Side-chain swaps in a minibinder against a YgiT-type zinc finger protein

An aspartate stands out at this site on the target, a YgiT-type zinc finger protein from Betaproteobacteria, placing a negative charge beside two leucines on a helix. Another helical stretch and nearby loops complete the surface. All structures and binding effects described here are computed, and none has been tested by experiment.

Target sequence: MRNRPTTCAICRQPSEPARIEEVTGAEKELKVTLRGMPVLVCANGHRHFVNPDFPLLLLDHLTELDEPKLPAGAEKGLIVRHFVCSDCGGELQAQPDHEHTFSFDVGLPQIDAFAVGLTTPVYRCSQCGREQVHSLRSLRKLTPAALAHAFKAAQIPHG

Starting binder sequence: NLAGYSEEQFDRVYDRLYELFERYDPEYSVRMLWLFRRLQRAVRAGDEEAAEEAEEQMEEVLEEMPPGLREEFLEVFLGV

A model of the two together, with the target as the first chain:
Amino acid sequence: MRNRPTTCAICRQPSEPARIEEVTGAEKELKVTLRGMPVLVCANGHRHFVNPDFPLLLLDHLTELDEPKLPAGAEKGLIVRHFVCSDCGGELQAQPDHEHTFSFDVGLPQIDAFAVGLTTPVYRCSQCGREQVHSLRSLRKLTPAALAHAFKAAQIPHG
Amino acid sequence: NLAGYSEEQFDRVYDRLYELFERYDPEYSVRMLWLFRRLQRAVRAGDEEAAEEAEEQMEEVLEEMPPGLREEFLEVFLGV
């Protein structure tokens, strides 16, 4: 893992550890919220990732979440695709029931822990009533763009 | 063809892409960095389906970005 210098590459002022309290990025139906994300901030307010690998490590973590943390159905059918409940095989509703925020702490190598919220529509199983996303594959395709939009909203990296 | 890169070429191109990321709006560059690394992983594993998927997604990002930025990314891929 690369170390980030403590001097801002833009203005050459010293950079200090800080945290961004809360920022949200969205892509289609997915919202990604970062709470307490560690950053480096220089005296002129330029924000930098704590190390060069941070965005990749976070994206890998978010796209590898398993079903217990992010309950998800499965896609079925060869010609007409539909979604079924991962627990019981019942058909998931085509229309979302409501939005839900899945919150968890993220621990990345050599980086202080922070919280992530994934807000997305959930769909109710017609047989057992369990609420879940349609598929992890569909959600994972949106995650890179949603996260990039969160970084943009946080103005990081700021040059 | 990006899937034909050697490991040294993957590393050099990654470093050049990271320089673009530090200079530009993260909306496109963080997506390209991540997809490029996933392409590298797919090539290492011999997973042709994953490699094709990563390349297709990279092409989609290139189509979304402004033409000037697209040229800079293409120069990184073709000129190194």
């Amino acid at each position: 893992m690369r170390n980030r210098p403590t001097t801002c590459a833009i203005c050459r002022q010293p950079s200090e550890p800080a945290r961004i309290e809360e920022v949200t990025g969205a892509e289609k139906e997915l919202k990604v919220t970062l709470r307490g994300m560690p950053v480096l901030v220089c005296a002129n307010g330029h924000r930098h990732f704590v190390n060069p690998d941070f965005p990749l490590l976070l994206l890998d973590h978010l796209t590898e979440l398993d079903e217990p943390k992010l309950p998800a159905g499965a896609e079925k059918g060869l010609i007409v695709r539909h979604f079924v409940c991962s627990d019981c095989g019942g058909e998931l509703q085509a229309q979302p029931d409501h939005e839900h925020t899945f919150s968890f702490d993220v621990g990345l190598p050599q980086i202080d822990a922070f919280a992530v919220g994934l807000t997305t529509p959930v769909y109710r199983c017609s047989q057992c009533g369990r609420e879940q996303v349609h598929s992890l594959r569909s959600l994972r395709k949106l995650t890179p763009a949603a996260l990039a939009h969160a970084f943009k909203a946080a103005q990081i990296p700021h040059g | 063809n990006l899937a034909g890169y050697s490991e040294e070429q993957f590393d050099r191109v990654y470093d050049r892409l990271y320089e673009l990321f530090e200079r530009y709006d993260p909306e496109y560059s963080v997506r390209m960095l991540w997809l490029f690394r996933r392409l590298q992983r797919a090539v290492r594993a011999g997973d042709e389906e994953a490699a094709e998927e990563a390349e297709e997604q990279m092409e989609e990002v290139l189509e979304e970005m402004p033409p000037g930025l697209r040229e800079e990314f293409l120069e990184v891929f073709l000129g190194v």

Every swap is in the binder. Each candidate is built from and compared with the working design, the best so far, which is initially the starting binder.

(1) The swap p.Tyr18Ala shortens a first-helix residue that rests against target Pro52. It is predicted to be tolerated, with little change, and is not kept. Ala18 has no lasting contact, suggesting that the ring contributes little in this arrangement.

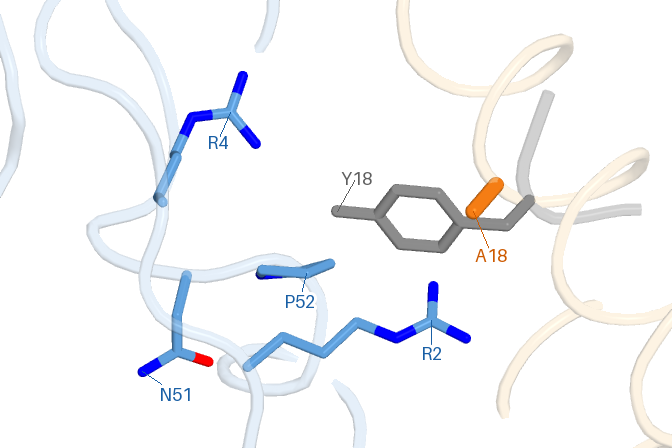
The p.Tyr18Ala swap near target Asn51 and Pro52, with the old side chain gray, the new one orange and target residues blue. In every panel, a dashed line is a polar contact in that particular model; only those that persist from model to model count as bonds in the text.

(2) With p.Tyr18Glu, an acid replaces the same ring on target Pro52. This is predicted to be advantageous, and the candidate becomes the working design. Glu18 finds no steady partner, and binder Phe21 leaves target Phe49 and Pro157, so the contacts do not explain the gain.

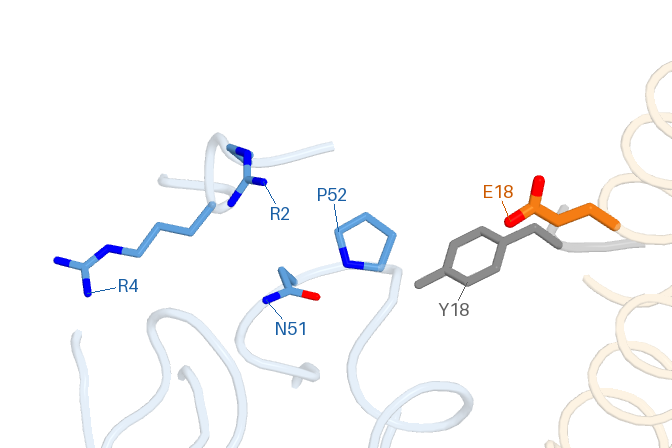
The p.Tyr18Glu swap near target Asn51 and Pro52.

(3) In the second helix, p.Trp34Phe replaces an indole that lies against target Leu56, Leu59, Thr63 and Pro144 and hydrogen-bonds to Asp60. The swap is predicted to be severely damaging. No reliable binding pose emerges, probably because phenylalanine covers less surface and cannot donate the hydrogen bond.

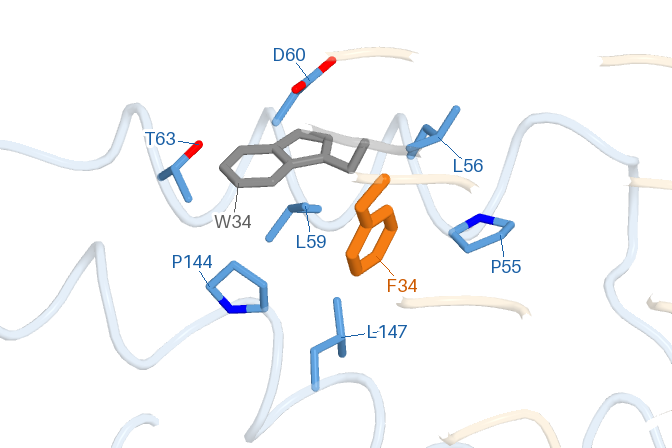
The p.Trp34Phe swap among target Leu56, Leu59, Asp60, Thr63 and Pro144.

(4) Binder Arg41, changed by p.Arg41Leu, forms a salt bridge with target Asp60. A strongly damaging effect is predicted. Leu41 makes no stable contact, and small gains elsewhere, including a bridge from binder Asp15 to target Arg2, apparently cannot replace the lost charge pair.

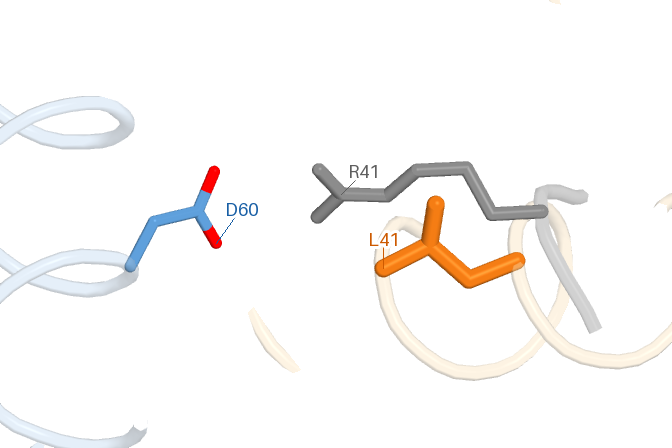
The p.Arg41Leu swap beside target Asp60.

(5) This candidate combines p.Glu27Leu, p.Val30Pro and p.Arg31Asp. Binder Glu27 hydrogen-bonds to target His149 and pairs with Lys152; binder Val30 touches target Pro55, Ala148 and Phe151; binder Arg31 lies along target Pro144, Ala145 and Ala148. The set is predicted to be highly damaging, and its placement becomes uncertain. Lost polar bonds or a proline disturbing the helix could each be responsible.

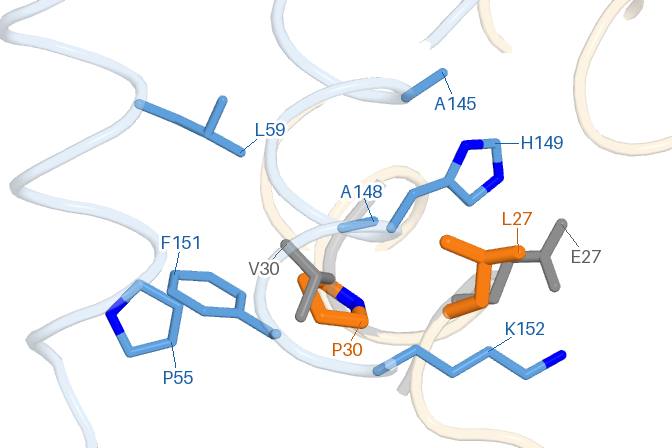
The p.Val30Pro and p.Glu27Leu swaps, overlaid on the earlier pose near target Pro55, His149, Phe151 and Lys152.

(6) Here p.Arg16Lys, p.Trp34Ser and p.Gln57Arg come together. Binder Arg16 has no regular partner, Trp34 occupies the leucine patch beside target Asp60, and binder Gln57 touches target Lys141. The combination is predicted to be severely damaging. No credible complex forms; losing the indole is a likely cause, though it is not isolated here.

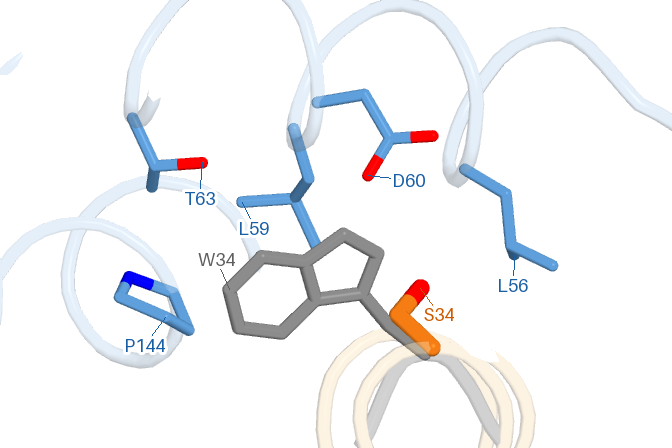
The p.Trp34Ser swap, overlaid on the earlier pose near target Leu56, Leu59 and Asp60.

(7) The swaps p.Asp25Gln, p.Leu33Phe and p.Trp34Arg alter, respectively, a salt bridge to target Lys152, a glancing contact with target Leu56 and the indole on the leucine patch. Together they are predicted to be very damaging. The model cannot place the binder with confidence, perhaps because a charge now faces nonpolar surface.

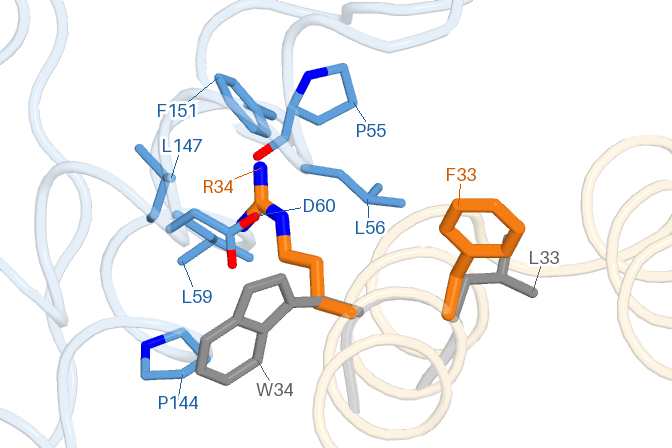
The p.Trp34Arg and p.Leu33Phe swaps, overlaid on the earlier pose near target Leu56, Leu59 and Asp60.

(8) In the candidate carrying p.Pro26Tyr, p.Arg31Ser and p.Glu56Ala, the old proline touches target Pro157, the arginine spans target Pro144, Ala145 and Ala148, and the glutamate has no steady partner. The result is predicted to be strongly damaging. Tyr26 and Ala56 make no lasting contact, Ser31 retains only target Pro144, and binder Asp25 loses target Lys152. A shorter side chain and an altered loop may both contribute.

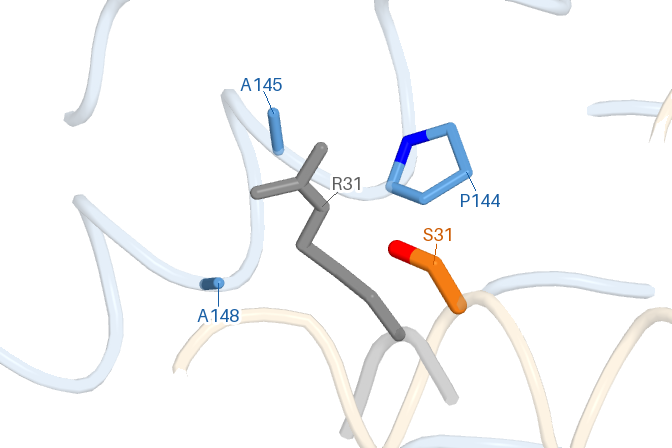
The p.Arg31Ser swap beside target Pro144, Ala145 and Ala148.

(9) The charge reversal p.Arg38Asp affects a residue that bridges to target Glu64. It is predicted to be damaging, though less so than the other losses so far. The bridge disappears and binder Glu18 sits near target Asp53, suggesting a poorer charge match with this acidic face.

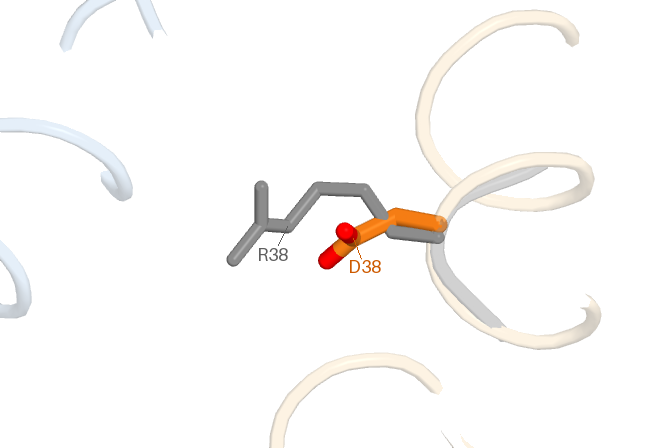
The p.Arg38Asp swap, with the old binder overlaid on the new pose and no target residue close enough to draw.

(10) Made alone, p.Trp34Arg replaces the indole that covers the target leucines and bonds to Asp60. Severe damage is predicted. The pose is again unreliable, so this swap could by itself account for candidate 7. Arginine can pair with aspartate but presumably suits the surrounding nonpolar surface poorly.

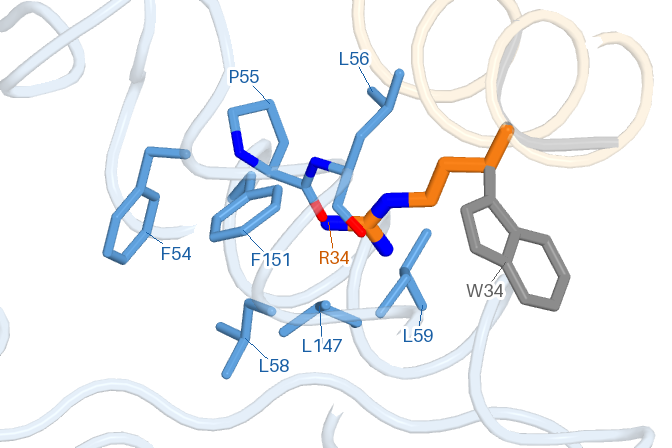
The p.Trp34Arg swap, overlaid on the earlier pose near target Pro55, Leu56, Leu59 and Phe151.

(11) The swap p.Trp34His puts a smaller nitrogen-bearing ring where the indole meets target Leu59 and Asp60. It is predicted to be highly damaging. No dependable pose results, implying that a hydrogen-bond donor is insufficient without the broad ring.

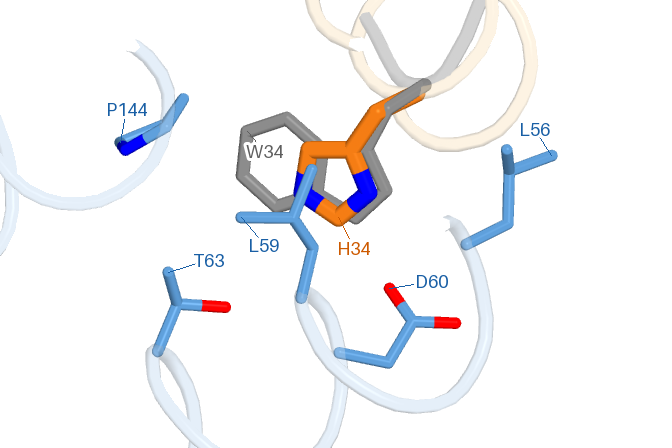
The p.Trp34His swap, overlaid on the earlier pose near target Leu59, Asp60 and Pro144.

(12) With p.Trp34Ile, a branched aliphatic side chain takes the indole's place on the same target patch. This is predicted to be severely damaging, and the binder has no well-defined position. Taken together, the variants suggest that tryptophan's size, flatness and donor group work in combination.

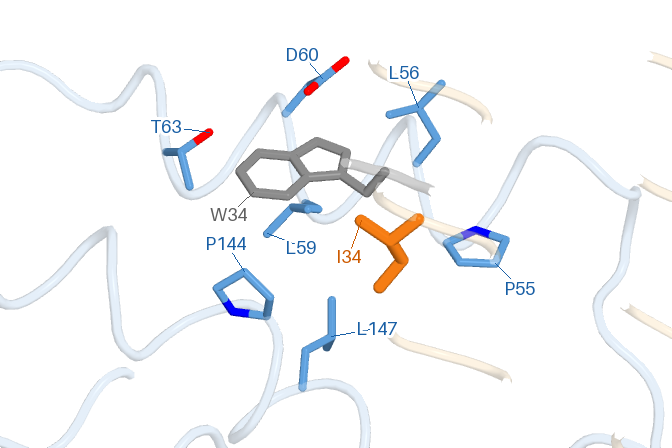
The p.Trp34Ile swap among target Leu56, Leu59, Asp60 and Pro144.

(13) This candidate joins p.Leu33Phe, p.Glu56Asp and p.Gln57Leu. Binder Leu33 grazes target Leu56, binder Glu56 has no stable partner, and binder Gln57 touches target Lys141. The trio is predicted to be strongly damaging. Phe33 settles against target Leu56, but the pose shifts, Leu57 loses contact and binder Arg38 parts from target Glu64. The larger ring may displace the helix, although no swap is isolated.

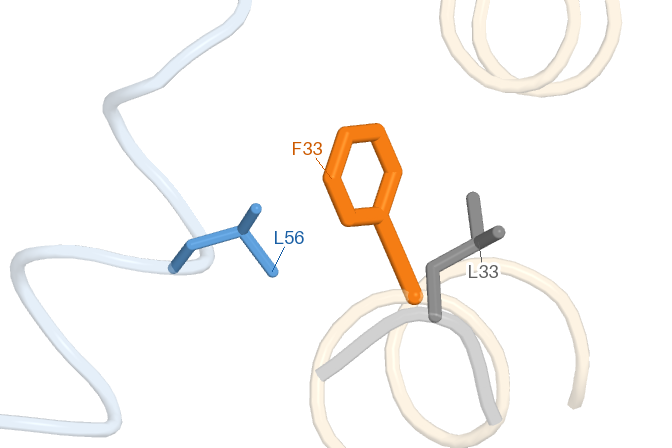
The p.Leu33Phe swap beside target Leu56.

(14) The swaps p.Arg31His, p.Gln57Leu and p.Glu60Met change the arginine lying along target Pro144, Ala145 and Ala148, the glutamine touching target Lys141, and the glutamate paired with that lysine. Their joint effect is predicted to be very damaging. His31 keeps only target Pro144, while Leu57 and Met60 touch the lysine without balancing its charge. Either loss may outweigh a new bridge from binder Glu56 to target Arg137.

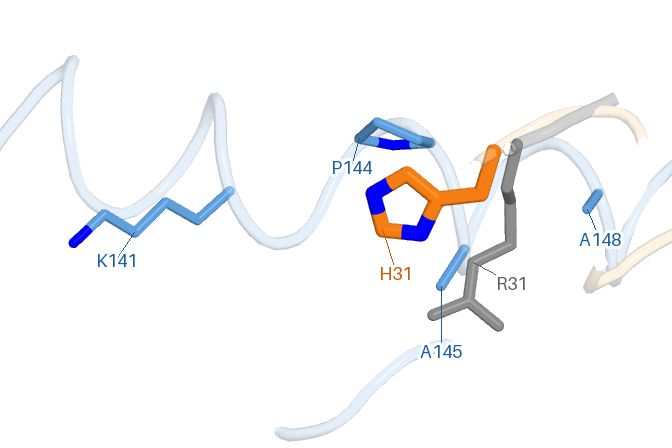
The p.Arg31His swap near target Lys141, Pro144, Ala145 and Ala148.

(15) Next come p.Glu27Ala, p.Arg37Val and p.Arg41Trp, at residues that respectively engage target His149 and Lys152, brush target Leu56 and pair with target Asp60. They are predicted to be severely damaging. The binder docks differently: Ala27 meets target Pro144 and Ala145, Val37 grazes target His158 and Gly159, and Trp41 meets target Pro52 and Gly159. The lost salt bridges probably helped to orient it.

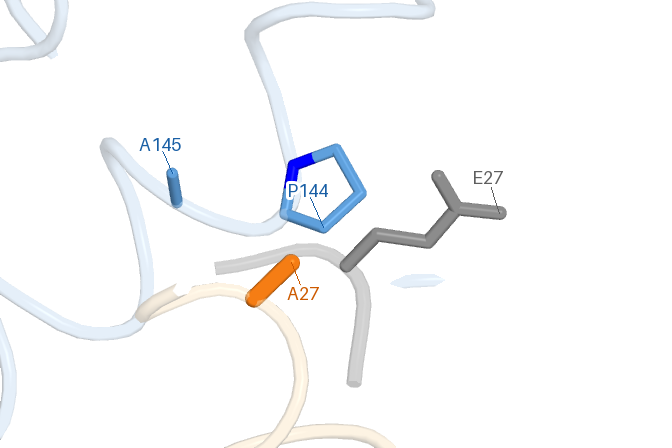
The p.Glu27Ala swap near target Pro144 and Ala145, with the old binder overlaid on the new pose.

(16) The set p.Glu27Arg, p.Val30Tyr and p.Arg41Ile alters the acid paired with target Lys152, the valine against target Pro55, Ala148 and Phe151, and the base paired with target Asp60. It is predicted to be highly damaging. No convincing pose remains, plausibly through some mixture of repulsion, crowding and lost charge pairing.

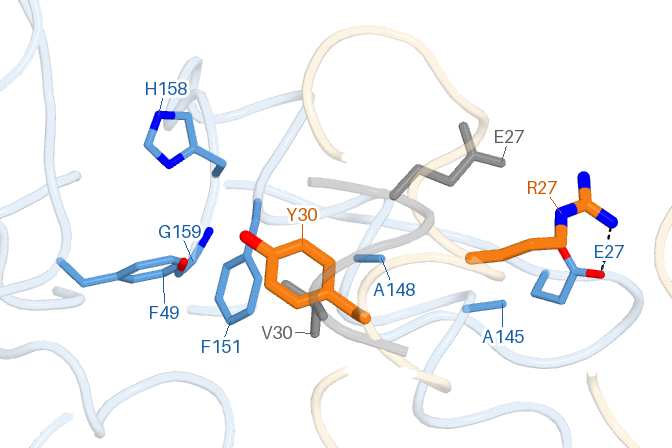
The p.Val30Tyr and p.Glu27Arg swaps, overlaid on the earlier pose near target Phe49, Ala148 and Phe151.

(17) The swaps p.Glu18Tyr, p.Phe21Tyr and p.Leu35Phe affect residues with no steady target contact in the working design. The combination is predicted to be strongly advantageous and becomes the new working design. Tyr18 hydrogen-bonds to target Asp53, and Phe35 rests on target Pro144. Tyr21 hydrogen-bonds to the backbone of target Pro52, lies against Pro55 and Gly159, and forms a backbone bond with the latter. The backbones of binder Glu22 and Asp25 also bond to target His158 and Pro157, respectively, although binder Glu27 loses its hydrogen bond to target His149. Securing the target's terminal loop may explain the gain, but no single swap can be credited.

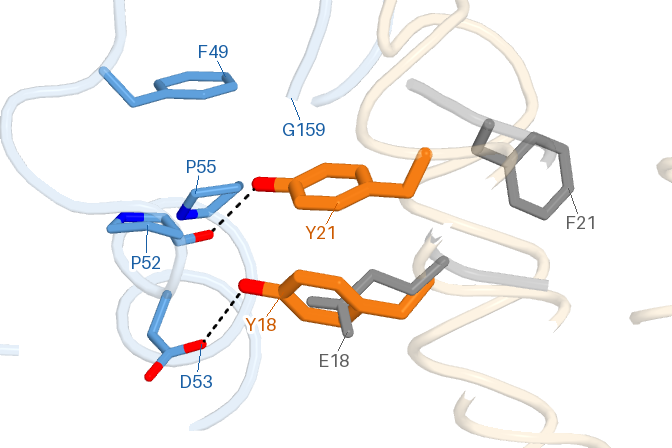
The p.Phe21Tyr and p.Glu18Tyr swaps near target Pro52, Asp53, Pro55 and Gly159, with the old binder overlaid on the new pose.

(18) The loop swap p.Pro26Ile replaces a ring now nestled against target Phe49, Phe151 and His158. It is predicted to be severely damaging. Ile26 keeps the phenylalanines but exchanges target His158 for Lys152, and the backbone bond from binder Asp25 to target Pro157 is lost. Proline's rigidity probably holds this loop in a useful shape.

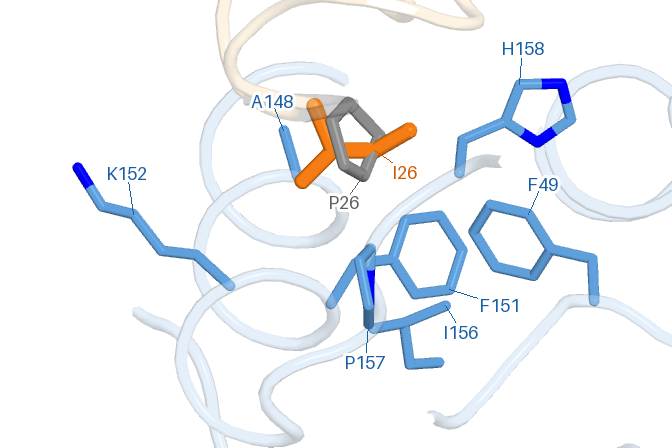
The p.Pro26Ile swap among target Phe49, Phe151, Lys152, Pro157 and His158.

Candidate 17 is the best overall, with a confidently modeled interface and predicted binding far better than at the start. Because Tyr18 is restored, it differs from the starting binder only by p.Phe21Tyr and p.Leu35Phe.

Final binder sequence: NLAGYSEEQFDRVYDRLYELYERYDPEYSVRMLWFFRRLQRAVRAGDEEAAEEAEEQMEEVLEEMPPGLREEFLEVFLGV

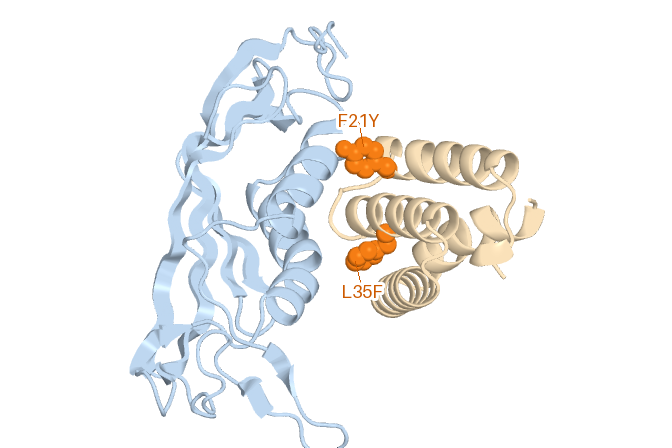
The final complex, with the target pale blue, the binder pale orange and side chains that differ from the start as orange spheres.

The predictions favor tryptophan at binder position 34, covering target Leu56, Leu59, Thr63 and Pro144 while bonding to Asp60, with Arg41 pairing with that aspartate and proline shaping the loop at position 26. As a group, they favor binder Tyr18 and Tyr21 for hydrogen bonds around target Pro52 and Asp53, and binder Phe35 on target Pro144. Evidence from combined swaps also supports an acid at binder position 27 facing target Lys152, a compact nonpolar residue at 30 and a long arginine at 31. The changes to avoid, on these predictions, are replacing the indole or loop proline, removing the charge at binder position 41, and placing an acid at 38.